# Mutating a nanobody against an ESAT-6-like protein

The target was an ESAT-6-like protein from Oscillospiraceae.

Target sequence: MAQFEIRPMEMEQTAREIDAKINEWQASVNRLYQYVSELDTMWEGDANDAFNKTFAADRSKYNSLANLMDEYKNAILKAAQEYKIADSESAKKISNT

Starting nanobody, numbered sequentially along the chain: QVQLQESGGGLVQAGDSLRLSCTTSGSIFSRLIMGWFRQAPGEEREFGASINQRGGTNYADSVKGRFTISRDNAKNTVYLQMNSLKAEDTAVYYCAAANFYAGAKAELYDYWGQGTQVTVSS

A model of the two together, with the target as the first chain:
Amino acid sequence: MAQFEIRPMEMEQTAREIDAKINEWQASVNRLYQYVSELDTMWEGDANDAFNKTFAADRSKYNSLANLMDEYKNAILKAAQEYKIADSESAKKISNT
Amino acid sequence: QVQLQESGGGLVQAGDSLRLSCTTSGSIFSRLIMGWFRQAPGEEREFGASINQRGGTNYADSVKGRFTISRDNAKNTVYLQMNSLKAEDTAVYYCAAANFYAGAKAELYDYWGQGTQVTVSS
């Protein structure tokens, strides 16, 4: 059984960094889809149609990744909160002996 | 997984106002692009309004100036304020959401509510 020191503050900081990266990534994908929409109005033909179909198919993968990263970030936050509670309860028991 | 639930529909008189609400669960609301679509019987689903993550809005010409989309990230809720309602506004109104740019293209919205009926009598 591993008995490592758990540092909830570092876990929380990591979760905030992940959240910031999710936001940056989402903004970039959002701008890319806006650009693709503009191209669709200016560009015609089989090559454009194939590009738009491929790009639309990839959207569900981006949606899945966004949801997964958010769930992972929230799991880290939940774990950090649980360790804080457990550590506080252990300190109370020691001081009452 | 994002779940959407509309409320606030009903029967009103022409010229009245009505406010629809859509509450989200299962994802971070502030990251969602939200939209309202509507479908009259026998018609295709029609774009009404959308609001992006930063509050930027887009409206169909048929509702511009009468409908206002807004969001409250603290309540995980998007609203559609519908003023000066007309008989042609009678439809089932659907809340929709996407993680990325979707504009007025229904096929780019990945999450949909069950709809709420709005009926405008003359």
């Amino acid at each position: 059984m591993a008995q490592f020191e758990i540092r909830p503050m570092e876990m929380e900081q990591t979760a905030r960094e992940i959240d910031a990266k999710i936001n940056e990534w989402q903004a970039s994908v959002n701008r890319l889809y806006q650009y693709v929409s503009e191209l669709d109005t200016m560009w015609e033909g089989d090559a454009n149609d194939a590009f738009n179909k491929t790009f639309a198919a990839d959207r569900s993968k981006y949606n899945s990744l966004a949801n997964l990263m958010d769930e992972y970030k929230n799991a880290i936050l939940k774990a950090a909160q649980e360790y804080k509670i457990a550590d506080s309860e252990s300190a109370k028991k020691i001081s009452n002996t | 997984q994002v779940q959407l639930q509309e409320s606030g529909g009903g029967l009103v008189q022409a010229g009245d106002s009505l406010r629809l609400s859509c509450t989200t669960s299962g994802s971070i609301f502030s990251r969602l692009i939200m939209g309202w679509f509507r479908q009259a019987p026998g018609e295709e689903r029609e774009f009404g309004a959308s609001i992006n993550q930063r509050g930027g809005t887009n409206y169909a010409d048929s509702v511009k100036g009468r409908f206002t989309i807004s969001r409250d990230n603290a309540k995980n809720t998007v609203y559609l304020q519908m003023n000066s309602l007309k008989a042609e506004d009678t439809a089932v109104y659907y809340c929709a959401a996407a993680n990325f740019y979707a504009g007025a293209k229904a096929e780019l919205y990945d999450y949909w509510g069950q709809g709420t009926q709005v009926t405008v009598s003359s």

All structures and binding outcomes here are computed predictions, with no laboratory measurement behind them.

## Trial 1: F100N, A102E and L108W

The starting nanobody served as the reference, the best design so far. It had no reliable placement on the target, so its CDR3 residues F100, A102 and L108 had no assignable contacts. With all three mutated, the design ranked lower. Its placement was also uncertain, leaving no contacts to explain the drop.

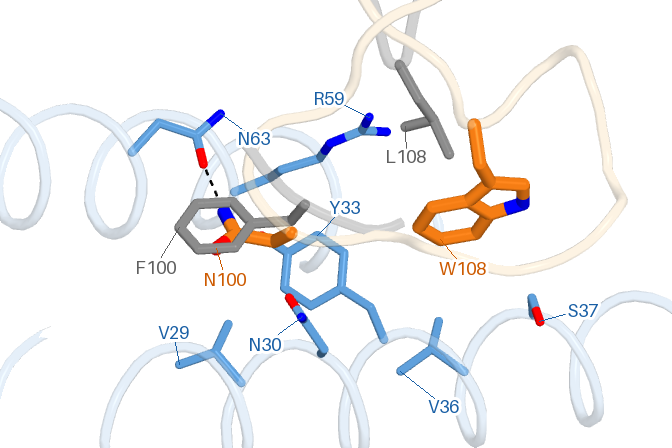
Nanobody mutations F100N and L108W, with old side chains gray, new ones orange, and target residues including V29, Y33 and R59 blue. Only one of the repeated predictions is pictured each time, with dashes for its possible hydrogen bonds; the discussion ignores those that don't recur across predictions.

## Trial 2: S27K

This mutation put a long, positively charged side chain in CDR1, replacing a serine with no established partner. Predicted binding was about the same. The position of the nanobody remained unresolved, and the reference was kept.

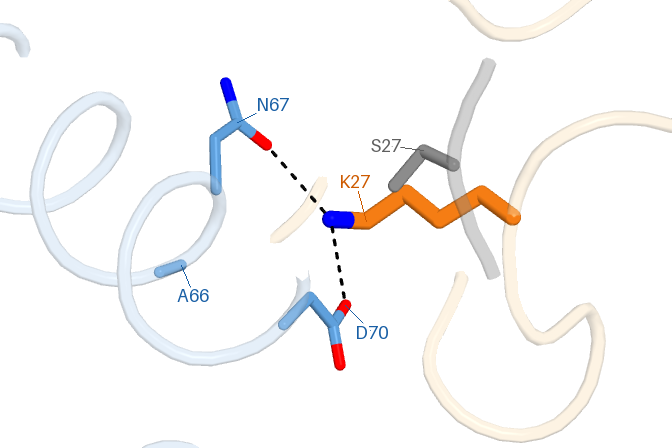
S27K with target residues A66, N67 and D70.

## Trial 3: A98V, N99I and A102S

Two CDR3 positions received branched hydrophobic side chains and a third gained a hydroxyl. None of the old residues had dependable contacts. The ranking hardly moved, no clear binding mode emerged, and the mutations were dropped.

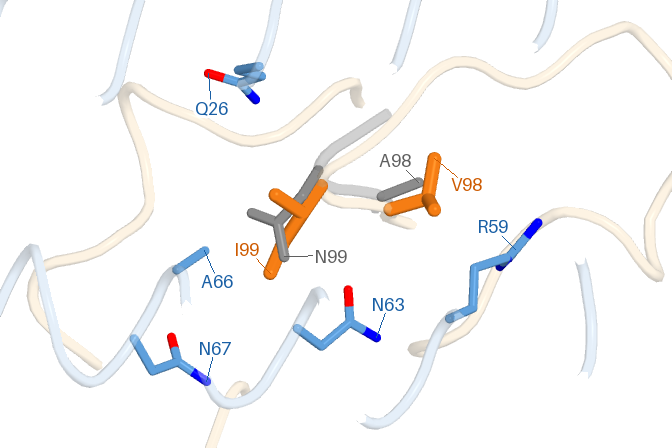
N99I and A98V with target residues Q26, N63 and N67.

## Trial 4: G56T, N99G and K105R

One glycine was removed from CDR2 and another added to CDR3, where a lysine also became arginine. Again the old contacts were undefined. The modelled interaction got weaker, for reasons the uncertain structure could not reveal.

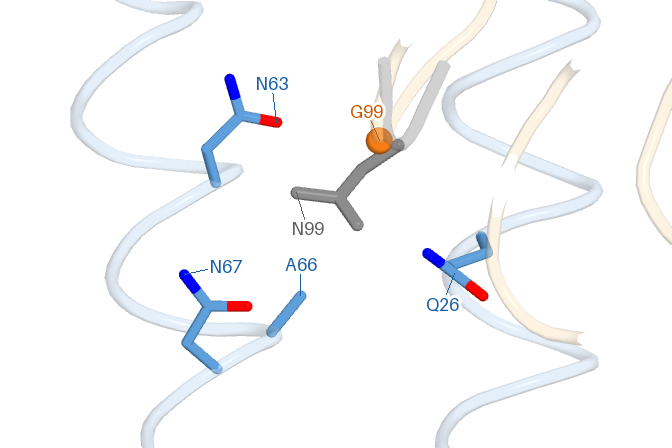
N99G with target residues Q26, N63, A66 and N67.

## Trial 5: F100M

CDR3 residue F100, whose partners were still unknown, traded its rigid ring for a flexible methionine. This design ranked lower and could not be placed reliably. Hydrophobicity alone was apparently not enough here, so the ring's shape may have mattered.

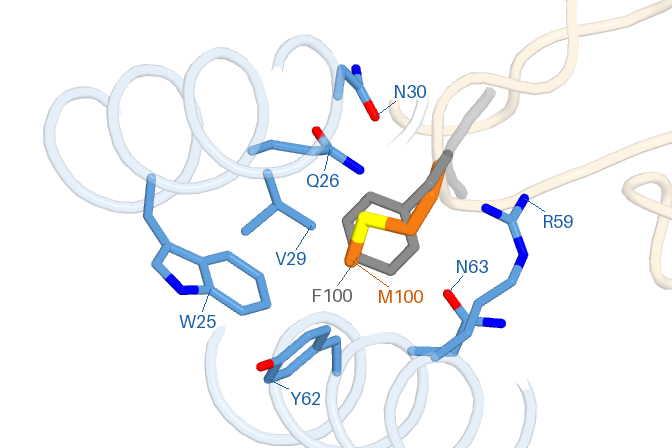
F100M with target residues W25, V29 and Y62.

## Trial 6: L108W

L108 in CDR3, also without assigned contacts, became tryptophan, this time alone. Predicted binding was stronger, and the design became the reference.

The nanobody now had a well-defined position on the target's helices. W108 lay against the target's Y33, V36, S37 and R59, with a backbone hydrogen bond to R59. The broad indole ring probably covered this patch better than leucine could. In trial 1, the accompanying mutations had evidently masked the benefit.

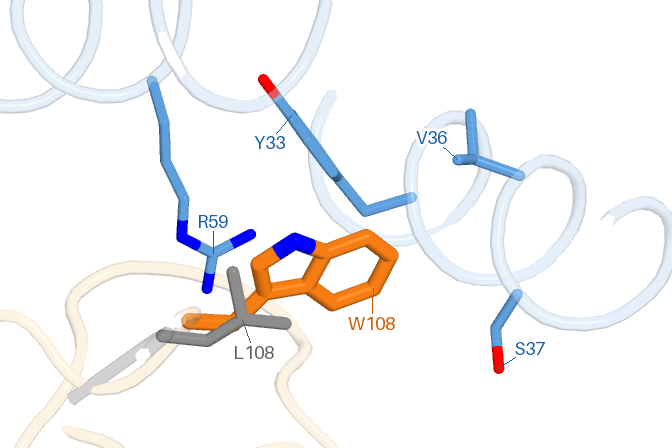
L108W with target residues Y33, V36, S37 and R59.

## Trial 7: R31A, F100Y and Y101F

In CDR1, R31 formed salt bridges with the target's D19 and D70 and hydrogen-bonded to N23, though it sat near the like-charged K73. In CDR3, F100 nestled among the target's W25, Q26, V29, Y62 and N63, while Y101 rested against N30, Y33 and Q34.

The triple mutant ranked lower and lost its defined placement. Removing the salt bridges could explain this, as could adding a hydroxyl to the closely surrounded ring at position 100.

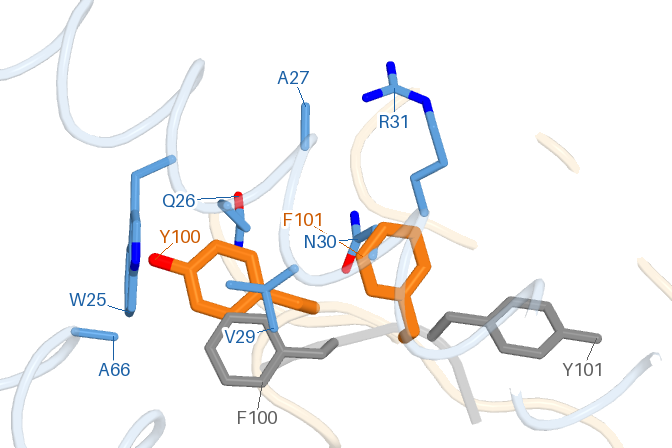
F100Y and Y101F, laid onto the earlier design's pose, with target residues W25, Q26, V29 and N30.

## Trial 8: Y101N

Besides its packing, CDR3 residue Y101 made backbone hydrogen bonds with the target's N30 and R59. With the smaller asparagine there, the modelled interaction got weaker and the placement became uncertain. This reference may have depended on the ring's contacts with the target's Y33 and Q34.

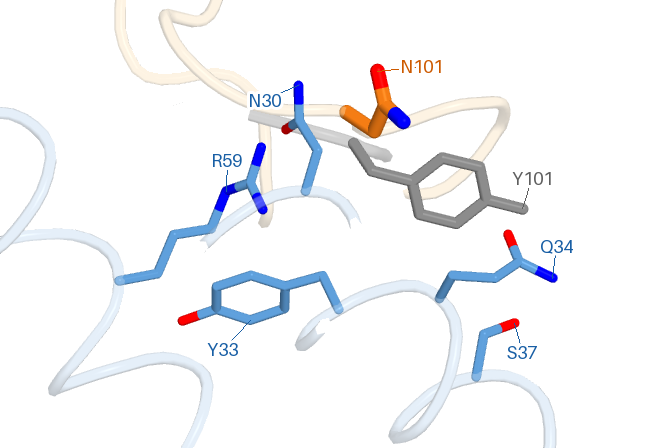
Y101N with target residues N30, Y33, Q34 and R59.

## Trial 9: N99Y, K105H and W108L

In CDR3, N99 hydrogen-bonded to the target's Q26 and N63, K105 formed a salt bridge with D40, and W108 covered the patch around Y33. Predicted binding was weaker after all three were replaced, and no dependable complex formed. Undoing the helpful tryptophan was a likely cause, perhaps compounded by losing the lysine's charge.

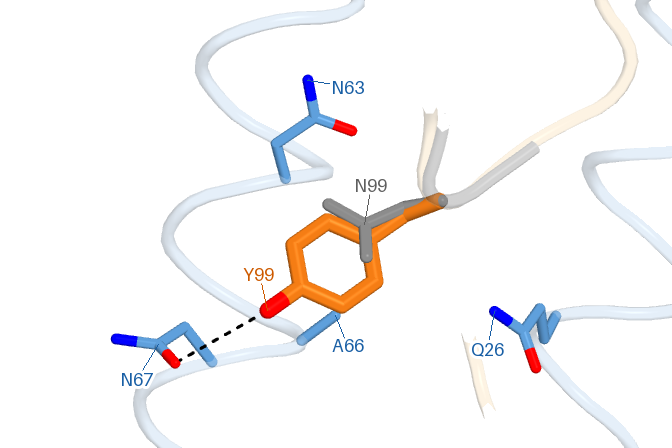
N99Y with target residues Q26, N63, A66 and N67.

## Trial 10: N99P, F100L and A102G

These mutations altered the CDR3 stretch where N99 bonded to the target's Q26 and N63, F100 lay by W25 and Y62, and A102 grazed R59. The design ranked far lower, with no settled position. Proline restricts the backbone and lacks an amide hydrogen, while glycine loosens it, so the loop may have changed shape as well as losing its ring.

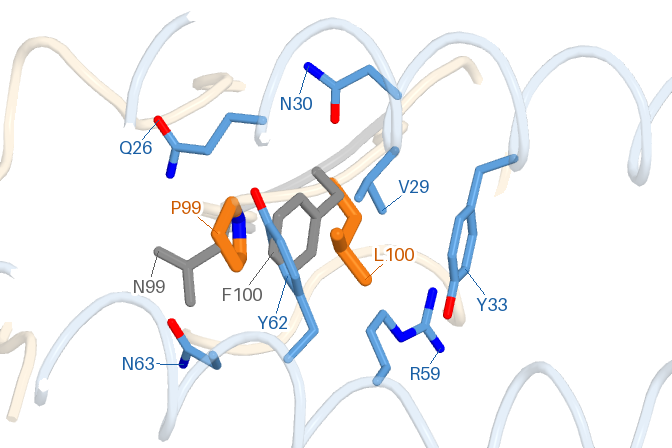
F100L and N99P with target residues Q26, V29, Y62 and N63.

## Trial 11: R31D, Y101F and Y111V

Nanobody R31 paired with the target's D19 and D70, Y101 leaned on N30, Y33 and Q34, and Y111 in CDR3 only brushed N67. The modelled interaction got much weaker, and the binding mode dissolved. Placing an aspartate beside two target aspartates plausibly turned attraction into repulsion, although the charge reversal was not tested alone.

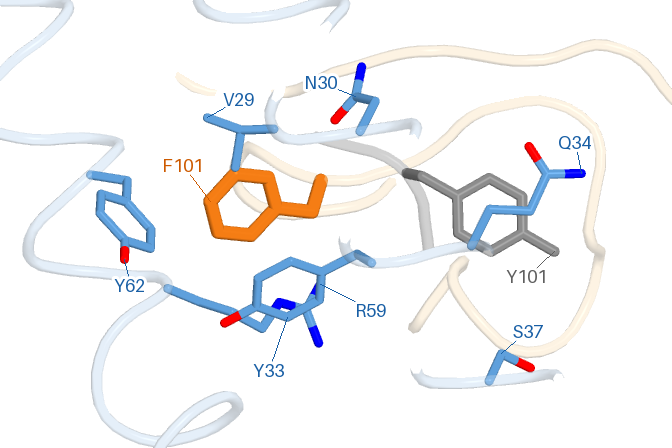
Y101F with target residues N30, Y33 and Q34.

## Trial 12: R54T, N99S and W108L

R54 in CDR2 had no persistent partner, whereas N99 bonded to the target's Q26 and N63, and W108 lay against Y33 and R59. Predicted binding was much weaker, and the placement was unreliable. As in trial 9, removing the tryptophan probably contributed.

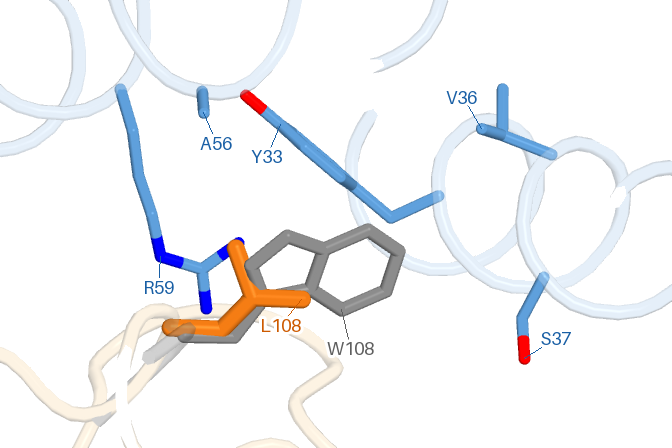
W108L with target residues Y33, V36 and R59.

## Trial 13: I28T, R31K and N99Y

In CDR1, hydrophobic I28 pressed against the target's charged D70, and R31 bridged D19 and D70 close to K73. N99 in CDR3 bonded to the target's Q26 and N63. The combination ranked higher and became the reference.

T28 now hydrogen-bonded to the target's D70 and N74, suggesting that a hydroxyl suited this polar spot. K31 kept the D19 salt bridge and gave up the one to D70, but no longer crowded K73. Y99 spread across the target's N63, A66 and N67 and hydrogen-bonded to N67. The nanobody's Q1 and G26 also gained backbone hydrogen bonds. No single mutation could be credited, but Y99 was clearly compatible with a gain, despite trial 9.

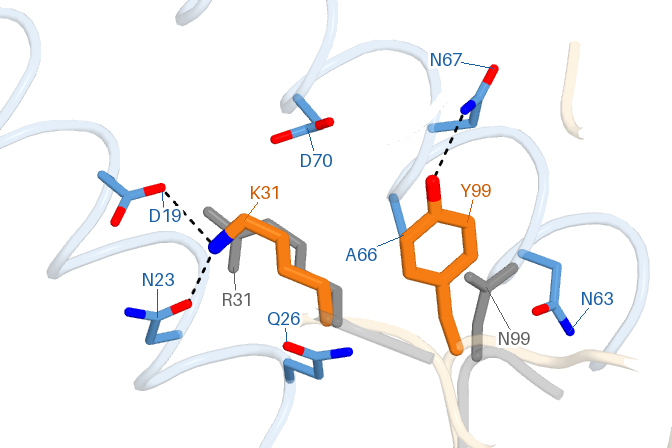
R31K and N99Y with target residues D19, N23, N63, N67 and D70.

## Trial 14: Y99V, Y101G and A102S

In CDR3, Y99 covered the target's N63, A66 and N67, Y101 stretched from N30 to S37, and A102 lightly contacted R59. With these replaced, the design ranked far lower and had no clear placement. Losing both rings and adding a flexible glycine probably cost surface contact and loop order.

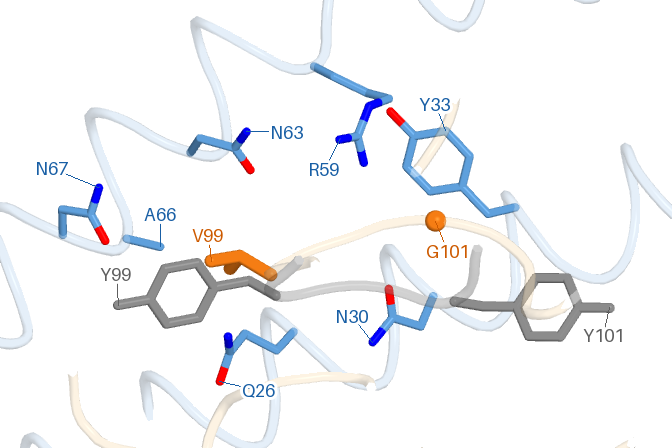
Y99V and Y101G with target residues N30, Y33, N63 and N67.

## Trial 15: Y101N

The mutation from trial 8 was applied to the current reference, where Y101 touched the target's N30, Y33, Q34 and S37. This time predicted binding was stronger, and N101 was carried forward.

Asparagine kept the backbone hydrogen bonds to the target's N30 and R59 and added another hydrogen bond to N30, while giving up the ring's wider contacts. Perhaps the mutations from trial 13 held the nanobody well enough to make that trade worthwhile. The same mutation could thus help or hurt, depending on the rest of the sequence.

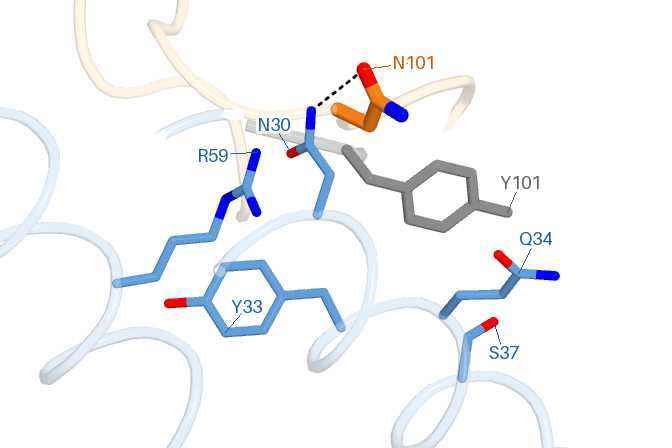
Y101N with target residues N30, Y33 and R59.

## Trial 16: D110A

D110 in CDR3 hydrogen-bonded to the target's S60 and touched N63. Shortening it to alanine left the modelled interaction essentially unchanged, so the reference stayed. A110 retained only the N63 contact, implying that the charge and the bond to S60 brought little net benefit.

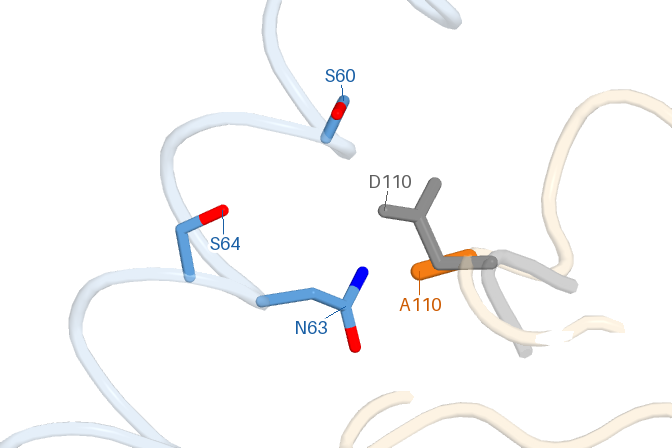
D110A with target residues S60, N63 and S64.

## Trial 17: G26S, F100S and N101L

G26 in CDR1 made a backbone hydrogen bond with the target's N67. F100 sat among target residues including W25, V29, Y33 and Y62, and N101 bonded to N30 and R59. Predicted binding was much weaker, with no trustworthy placement. Serine could hardly fill the ring's space, and leucine's side chain cannot hydrogen-bond, so either loss may have contributed.

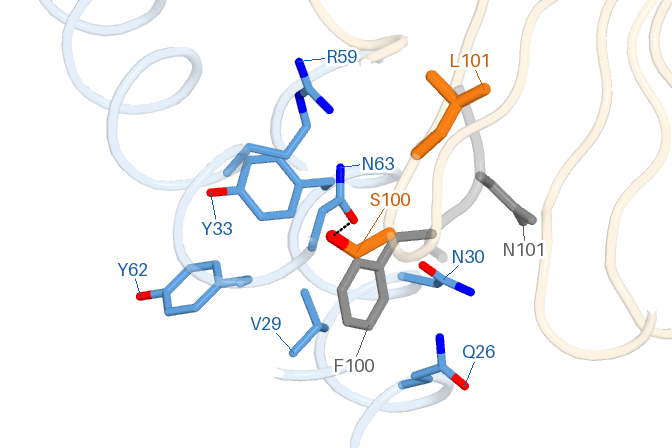
F100S and N101L with target residues V29, N30, Y33 and Y62.

## Trial 18: G26A, T28A and E107T

In CDR1, G26 bonded to the target's N67, and T28 to D70, K73 and N74. E107 in CDR3 just reached the target's A56. The mutant ranked far lower.

The nanobody still had a defined position, but A26 and T107 made no lasting contacts, and A28 merely rested against the target's D70. Nanobody Q1 and Y99 also lost hydrogen bonds, and K31 moved near the target's K73. The loss of the CDR1 hydrogen-bond network was the likeliest explanation.

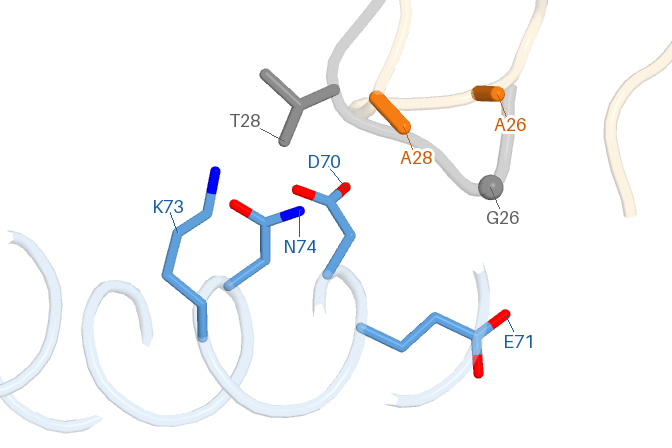
T28A and G26A with target residues D70, E71, K73 and N74.

## Trial 19: Q53N, D110T and Y111W

Q53 in CDR2 skimmed the target's Q26. In CDR3, D110 bonded to the target's S60, while Y111 touched N63 and hydrogen-bonded to its backbone. The modelled interaction got stronger, and all three mutations were kept.

N53 remained marginal. T110 hydrogen-bonded to the target's N63, and W111 extended over N63, S64 and N67. Nanobody W108 gained a backbone hydrogen bond to the target's N63, while N101 lost its extra bond to N30. Broader coverage around N63 may explain the gain, though the mutations were not separated.

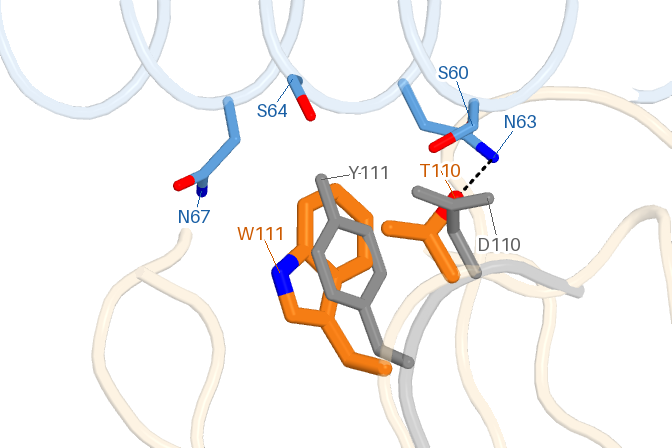
Y111W and D110T with target residues S60, N63, S64 and N67.

## The resulting design

The design from trial 19 was the best overall. It carried I28T, R31K, Q53N, N99Y, Y101N, L108W, D110T and Y111W, ranked far higher than the start, and had a confidently predicted interface.

Final sequence: QVQLQESGGGLVQAGDSLRLSCTTSGSTFSKLIMGWFRQAPGEEREFGASINNRGGTNYADSVKGRFTISRDNAKNTVYLQMNSLKAEDTAVYYCAAAYFNAGAKAEWYTWWGQGTQVTVSS

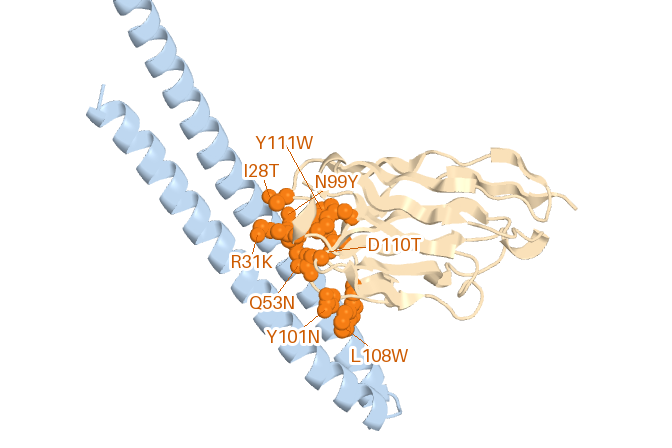
The final complex, with the target pale blue, the nanobody pale orange, and side chains that differ from the start as orange spheres.

## What this target wants from a binder

The predictions favored large aromatic side chains in CDR3. Tryptophan at 108, finally lying against the target's Y33, F55, A56 and R59, helped as a single mutation. Phenylalanine at 100 sat among the target's W25, V29 and Y62, and every design that replaced it ranked lower. Tyrosine at 99 and tryptophan at 111 covered the target's surface from N63 to D70, though each arrived with other mutations.

Around these rings, the models favored polar residues. In CDR1, these were threonine at 28 for the target's D70, K73 and N74, and a positive charge at 31 for D19, alongside glycine at 26. In CDR3, asparagine at 101 was preferred only after the mutations at 28, 31 and 99 were in place, and position 110 did not need its charge.

The predictions argued against shrinking the rings at 100 and 108. Less directly, they disfavored removing or reversing the charge at 31, stripping the hydroxyl from 28, and putting proline or glycine into the stretch from 99 to 102.